The target is an integron gene cassette protein from Actinomycetes.

Target sequence: MTLNKSGKMWRGEEFADLAEFIRHFQAGGYPVDTVVESTCRPCGGYSFRVALDDEEGCAQRVCVNCGVAAFIADSAEYWTEADPGECECPCGGDEFTVAVGFALRDGQDVRWISVGLRCLTDNSLGVYTDWKIDYSPTEHLFNQA

Starting minibinder: KKIPADYLGFDYTLEEKAEGVLRRMRKHKDFSVEELAEILRNYRSIFNLSDEEYQRFQRVLFDGVFGEGAFDRYVQ

Structure prediction before any mutation:
């Protein structure tokens, strides 16, 4: 498995490549302590369409296989005020695998969330949104990738 | 509407990188001066910025987050 850095965009074919990219990107400037791959709980799928509002800092994934939607991290709390858009790869693809990076304060509470996507069409890797967490406790967020 | 990614592209100019970081810092959450300073030190390493590049980067971020003149006040 190897993260490809040779082009304009970094590419990788596996979760580990997306996780390495998220750690290198370091949204918010904090080291990323943990990266969790999103899976669709009802069906076990890894393929999603993603909507998000980068100004609000919230994101929703919709499983391509079964259509079930899930809010990433604390996004449900902000979604009614959001004006979301649909994520799109520069290649035009709109189906992704998803991974969520968690930066921790003192190894415990989440201080920053990163949402990284791998395009299923051309394997390009990108961080599509990120946001600050400034409350505690935050342990429940690890289960909501 | 369509949402593009932020990518870690080596061909982005310093100004493009700073604008991307500034956009993320301006979301609906406040920062202290100390928090922003910590974040910018981390980005210096991530982007491998020279002293001159870092000073330009810091000015964009401090002034963008806290208002015109904020960087000059910070370095006093």
């Amino acid at each position: 498995m190897t993260l490809n850095k040779s082009g304009k965009m970094w590419r990788g074919e596996e979760f580990a490549d997306l996780a390495e990219f998220i750690r290198h990107f370091q949204a918010g400037g904090y080291p990323v302590d943990t990266v969790v791959e999103s899976t669709c709980r009802p069906c076990g799928g890894y393929s999603f369409r993603v909507a998000l509002d980068d100004e609000e800092g919230c994101a929703q994934r919709v499983c391509v296989n079964c259509g079930v939607a899930a809010f990433i991290a604390d996004s449900a709390e902000y979604w009614t005020e959001a004006d979301p858009g649909e994520c799109e790869c520069p290649c035009g693809g709109d189906e992704f695998t998803v991974a969520v990076g968690f930066a921790l304060r003192d190894g415990q509470d989440v201080r920053w969330i990163s949402v990284g996507l791998r395009c299923l069409t051309d394997n390009s890797l990108g961080v599509y949104t990120d946001w600050k967490i400034d409350y505690s406790p935050t342990e429940h967020l690890f289960n909501q990738a | 509407k369509k949402i593009p990614a932020d990518y870690l592209g080596f061909d982005y100019t310093l100004e493009e990188k700073a604008e991307g970081v500034l956009r993320r810092m301006r979301k609906h959450k406040d920062f202290s001066v100390e928090e922003l300073a910590e974040i910018l030190r981390n980005y210096r390493s991530i982007f491998n910025l020279s002293d001159e590049e870092y000073q330009r980067f810091q000015r964009v971020l401090f002034d963008g987050v806290f208002g015109e003149g904020a960087f000059d006040r910070y370095v006093q």

All structures and binding effects here are computed, and experiments would be needed to confirm them.

Round 1 tests p.Leu8Glu in the binder's N-terminal loop, where leucine packs against target Phe25 and its backbone hydrogen-bonds to target Trp10. The variant shows essentially unchanged predicted binding, so the starting design remains the incumbent. Glutamate loses the hydrogen bond but still meets Phe25, perhaps through the nonpolar part of its side chain.

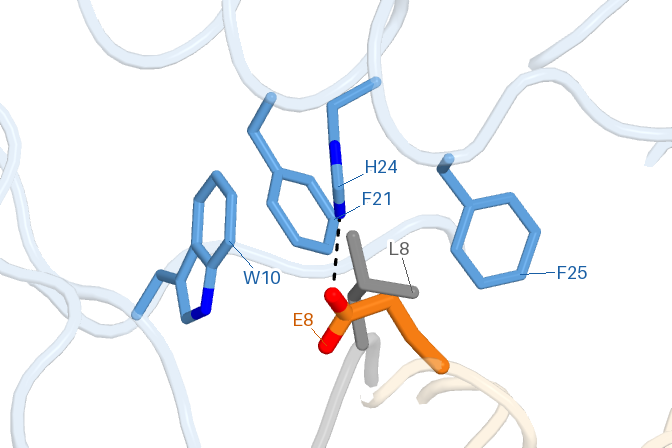
The p.Leu8Glu site near target Trp10, Phe21, His24 and Phe25, with the old side chain gray, the new one orange and target residues blue. Dashes in these pictures mark polar contacts in a single prediction; a bond that most other predictions lack is treated as absent in the text.

Round 2 replaces the same leucine with its isomer, p.Leu8Ile. According to the prediction, this variant binds about as well as the incumbent, which stays. Again the Phe25 contact survives without the Trp10 bond, suggesting that the bond is dispensable.

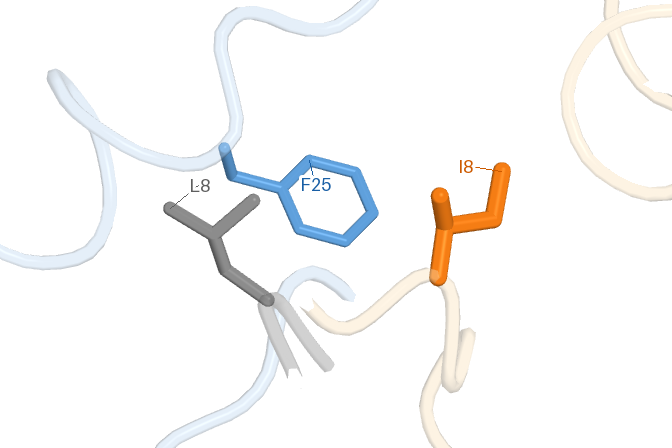
The p.Leu8Ile site beside target Phe25, with the old binder laid onto the new pose.

Round 3 combines p.Leu8Asp/p.Arg23Phe/p.Lys27Leu. In the binder's first helix, Arg23 forms a salt bridge with target Asp54, while Lys27 pairs with both Asp54 and Asp130. The predicted effect on target engagement is a large reduction, and the variant is dropped. No reliable pose emerges. Stripping positive charge from opposite an acidic patch is a plausible cause, though no mutation is isolated.

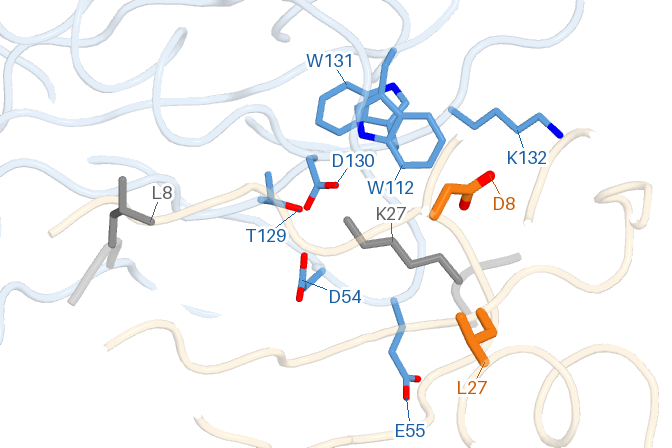
The p.Lys27Leu and p.Leu8Asp mutations laid onto the earlier pose, with target residues including Asp54, Glu55 and Asp130.

Round 4 makes p.Asp11Ser at a loop position that only grazes target Lys8. With this mutation, the modelled complex holds much as before, and the incumbent stays. Serine is equally peripheral, so the negative charge apparently contributed little.

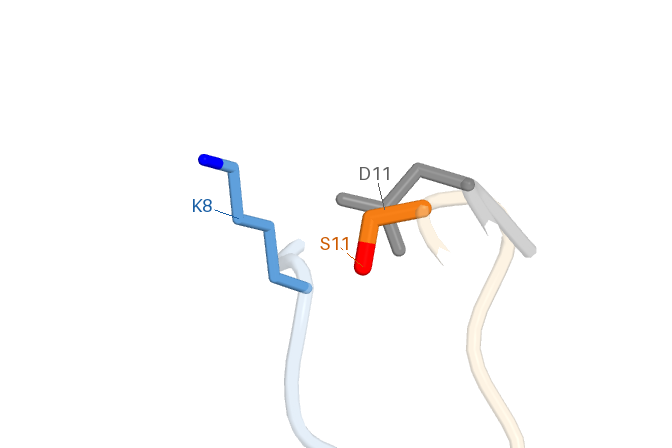
The p.Asp11Ser site beside target Lys8.

Round 5 returns to the leucine against target Phe25 with p.Leu8Met. If this is engineered into the binder, the target is expected to find it an equivalent partner, so it is not kept. Flexible methionine preserves the Phe25 packing and loses the Trp10 bond, as glutamate and isoleucine do.

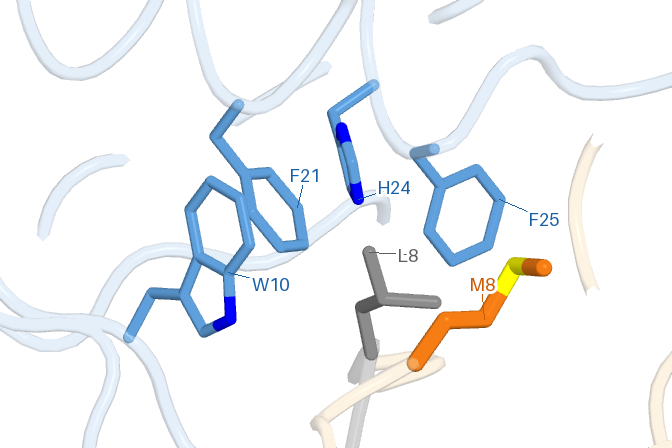
The p.Leu8Met site near target Trp10, Phe21, His24 and Phe25.

Round 6 tries p.Tyr43His in the second helix, where tyrosine lies against target Gly28 and Gly29 and hydrogen-bonds to their backbone and that of Gln26. The variant shows comparable predicted binding and is set aside. The shorter histidine hardly reaches this loop, although binder Arg24 gains a backbone bond to target Ala27 while losing its Asp130 salt bridge. Tyrosine's contacts seem less important than they look.

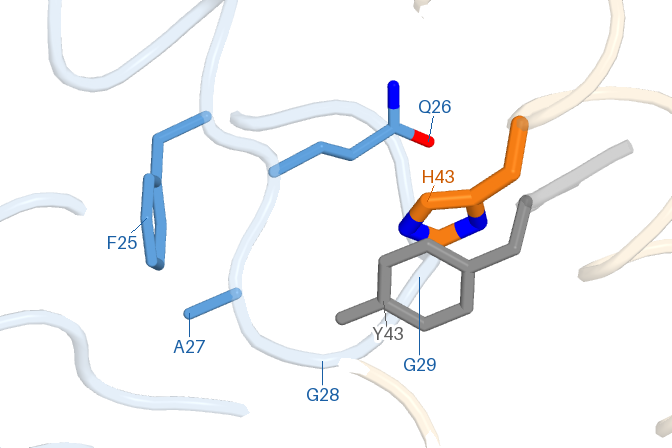
The p.Tyr43His site along target Phe25 to Gly29.

Round 7 introduces p.Phe10Val, removing a loop aromatic that rests on target Trp10. The prediction has it binding about as well as the incumbent, which stands. Valine makes no lasting contact, implying that this aromatic pairing adds little.

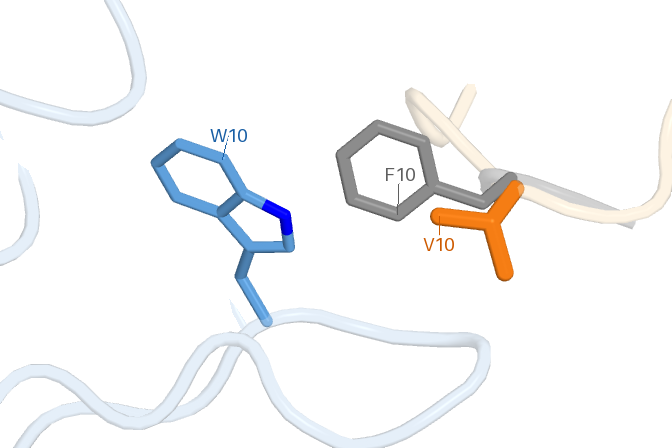
The p.Phe10Val site beside target Trp10.

Round 8 combines p.Lys2His/p.Lys29Glu/p.Tyr43Leu. Binder Lys2 lies against target Glu88, loop residue Lys29 has no stable contact, and Tyr43 meets the target's glycine loop. Predicted engagement is reduced, and the variant is discarded. Its pose is too uncertain to interpret, though a more negative binder may suit this acidic surface poorly.

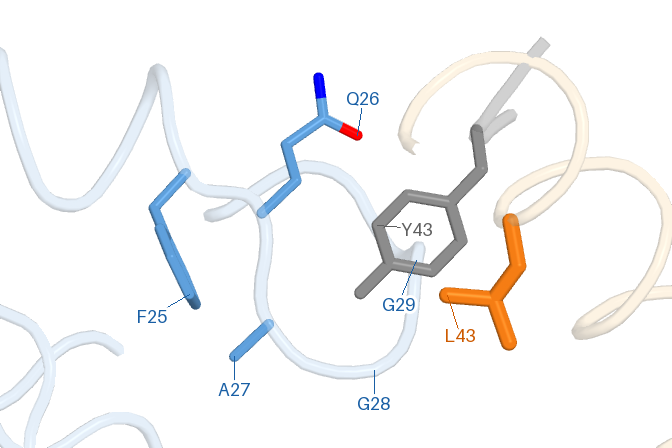
The p.Tyr43Leu site along target Phe25 to Gly29.

Round 9 tests p.His28Arg just after the first helix, where histidine has no consistent contact. Owing to this mutation, the modelled complex strengthens greatly, and the variant becomes the incumbent. Arginine forms a salt bridge with target Glu56, hydrogen-bonds to the backbone of Glu56 and Gly57, and packs against Tyr78. Its length and positive charge probably open up an acidic region that histidine left unused.

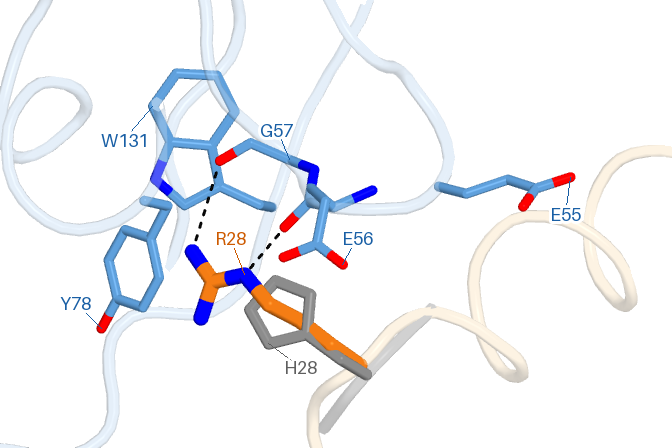
The p.His28Arg site near target Glu55, Glu56, Gly57, Tyr78 and Trp131.

Round 10 applies p.Ile46Phe to a second-helix residue touching target Gln26 and Gly29. The target is predicted to find this a much looser partner, so it is rejected. The ring settles against target Trp10 and His24, the pose moves, and binder Met25 loses target Trp112. The extra bulk may be pushing the binder out of position.

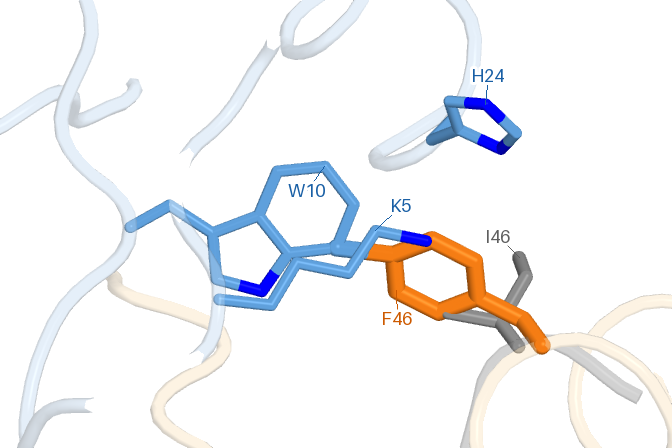
The p.Ile46Phe site near target Lys5, Trp10 and His24, with the old binder laid onto the new pose.

Round 11 makes p.Phe10His, at a ring that in the incumbent only brushes target His24. The variant shows sharply reduced predicted binding and is dropped. Histidine packs on target Met9, and the binder shifts, again losing the Met25 contact with Trp112. Since valine was tolerated in the starting design, the new polar ring is a likelier culprit than the loss of phenylalanine.

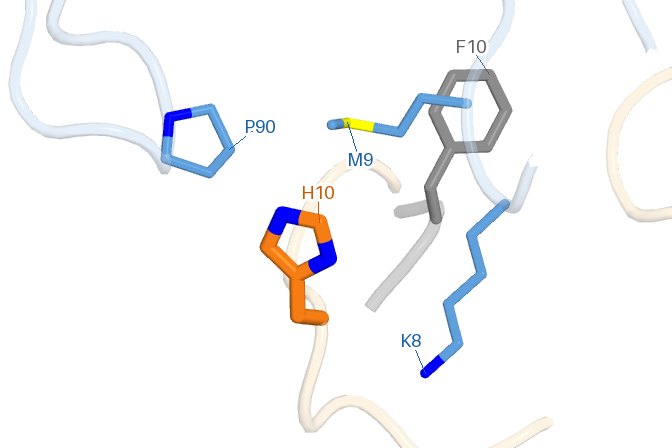
The p.Phe10His site near target Lys8, Met9 and Pro90, with the old binder laid onto the new pose.

Round 12 combines p.Ile3Asn/p.Phe31Gln/p.Tyr43Leu. Binder Ile3 packs on target Leu52 and the Gly85 to Cys87 strand, pairing backbones with Glu86 and Glu88. Loop residue Phe31 rests on target Trp112 and Lys132, and Tyr43 on the glycines. According to the prediction, binding is far worse, and the incumbent stays. The pose shifts: Asn3 keeps only a bond to the Glu88 backbone, Gln31 hardly makes contact, and Leu43 touches just Gly29. Lost hydrophobic packing is a reasonable explanation, but blame cannot be apportioned.

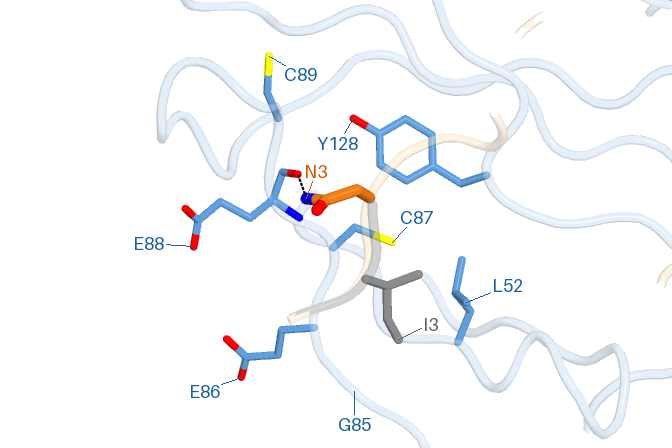
The p.Ile3Asn site near target Leu52, Gly85 to Cys89 and Tyr128.

Round 13 brings p.Pro4Gln/p.Ala5Pro/p.Gly20His. In the N-terminal loop, Pro4 skims target Glu88 and Tyr128, and Ala5 packs on Gly126 and Tyr128; helical Gly20 makes no regular contact. Predicted engagement improves, and all three mutations are carried forward. Gln4 and Pro5 both reach target Pro90, binder Lys2 gains a salt bridge with Glu86, and His20 finds no steady partner. A closer-fitting N-terminus may be responsible.

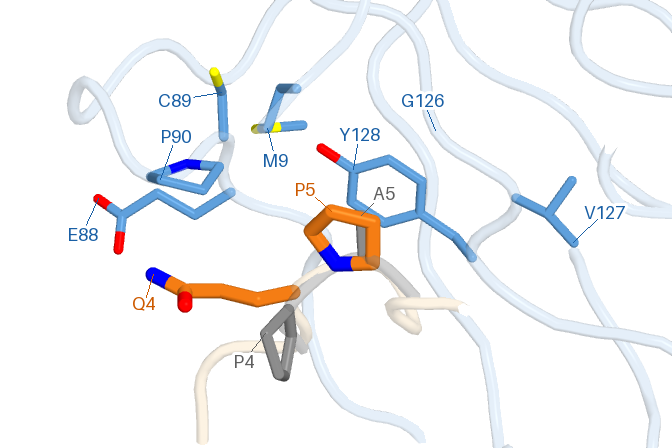
The p.Ala5Pro and p.Pro4Gln sites near target Glu88, Pro90, Gly126 and Tyr128.

Round 14 makes the reversion p.Pro5Ala, removing the ring that sits on target Pro90, Gly126 and Tyr128. As a result, the modelled complex probably weakens, so proline stays. Alanine misses Pro90, which tentatively credits proline's packing, or its rigidity, with part of the preceding gain.

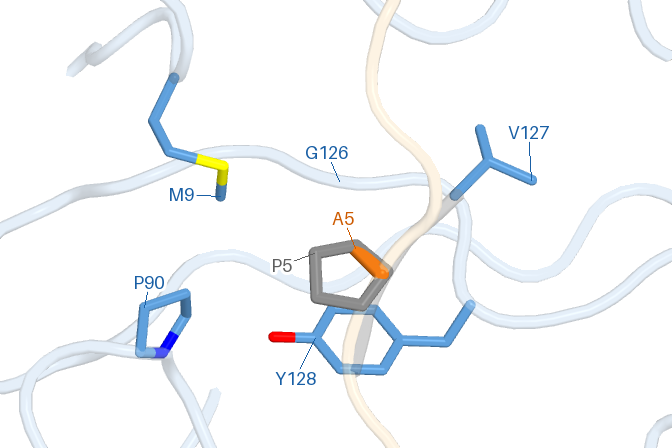
The p.Pro5Ala site near target Pro90, Gly126 and Tyr128.

Round 15 reverses a charge with p.Arg28Glu. Arginine currently bonds to the backbone of target Glu56 and Gly57, pairs with Asp74, and packs on Tyr78 and Trp131. The target is expected to find this variant a far looser partner, and it is rejected. Glutamate turns toward target Trp112, Trp131 and Lys132, presumably because it can neither pair with acids nor donate hydrogen bonds to backbone carbonyls.

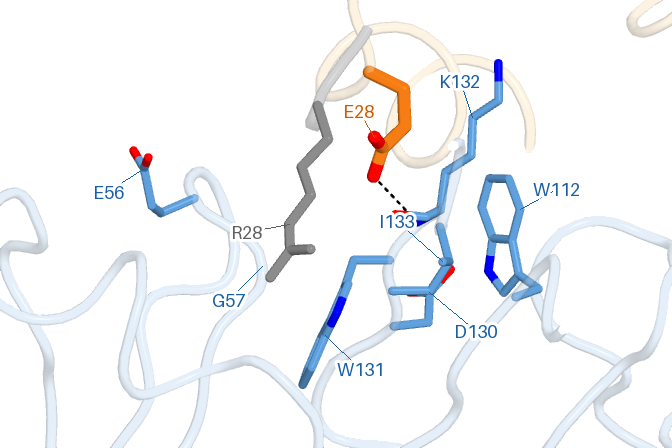
The p.Arg28Glu site near target Glu56, Gly57, Trp112, Trp131 and Lys132.

Round 16 combines p.Arg24Phe/p.Arg28Leu/p.Asp30Ala. Helical Arg24 packs on target Phe25 and pairs with Asp130, Arg28 holds the contacts just described, and loop residue Asp30 bonds through its backbone to target Lys132 while sitting near the like-charged Asp134. The variant shows greatly reduced predicted binding and is discarded. Phe24 and Leu28 still pack against the target, and Ala30 keeps the backbone bond, but both arginines' salt bridges vanish. Nonpolar contact seems a poor substitute here, although the mutations are not tested separately.

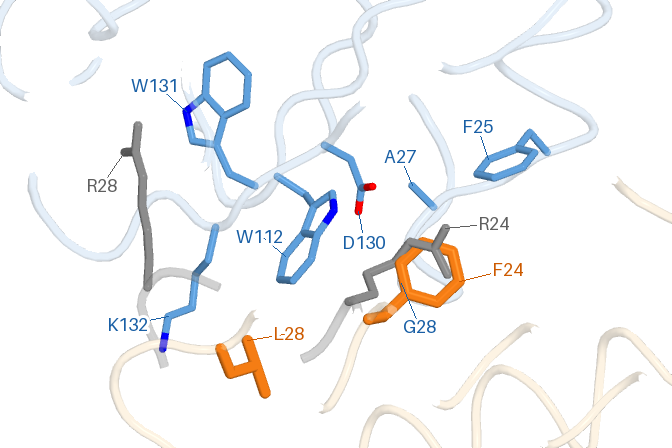
The p.Arg24Phe and p.Arg28Leu sites near target Phe25, Trp112, Asp130 and Lys132.

Round 17 tests p.Val65Leu in the third helix, where valine has no persistent target contact. According to the prediction, the variant binds better, and it becomes the incumbent. Leucine also stays clear of the target, so contacts do not explain the gain; improved packing within the binder is one possibility.

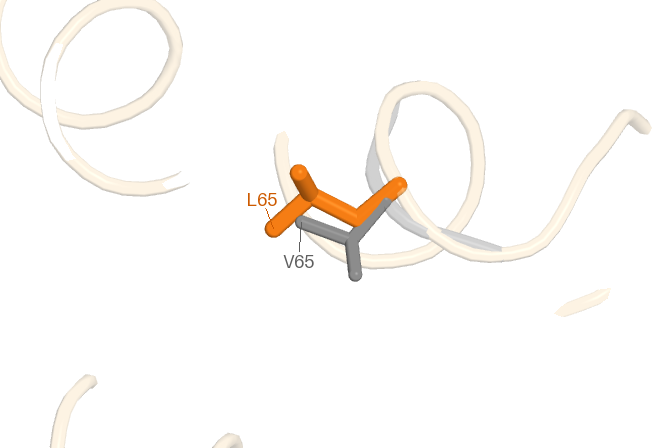
The p.Val65Leu site, with the old binder laid onto the new pose and no target residue close enough to draw.

The best design overall carries p.Pro4Gln/p.Ala5Pro/p.Gly20His/p.His28Arg/p.Val65Leu. It has a confidently modelled interface and is predicted to bind far better than the starting design.

Final sequence: KKIQPDYLGFDYTLEEKAEHVLRRMRKRKDFSVEELAEILRNYRSIFNLSDEEYQRFQRVLFDGLFGEGAFDRYVQ

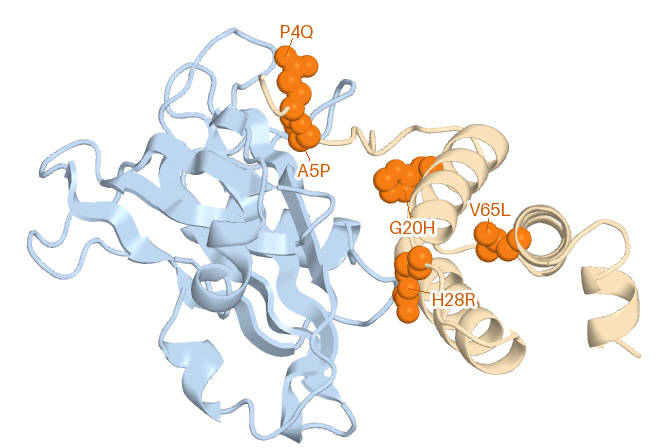
The final complex, with the target pale blue, the binder pale orange and side chains that differ from the start as orange spheres.

Against this target, the predictions most clearly favor arginine at binder position 28. Its exact partners are uncertain: in the final model it meets target Gly28, Tyr30 and Trp112 instead of the acidic residues. They also support, from combined mutations only, basic residues at 24 and 27 facing target Asp130 and Asp54, and a hydrophobic residue at 3 against Leu52 and the neighboring strand. Proline is probably preferred at 5, beside target Pro90, and leucine is favored at 65, away from the interface. Binder position 8 tolerates varied side chains that reach target Phe25, while 11 accepts serine and 43 histidine. The predictions disfavor glutamate at 28, phenylalanine in place of the compact isoleucine at 46, histidine at 10, and combinations that strip positive charge from the binding face.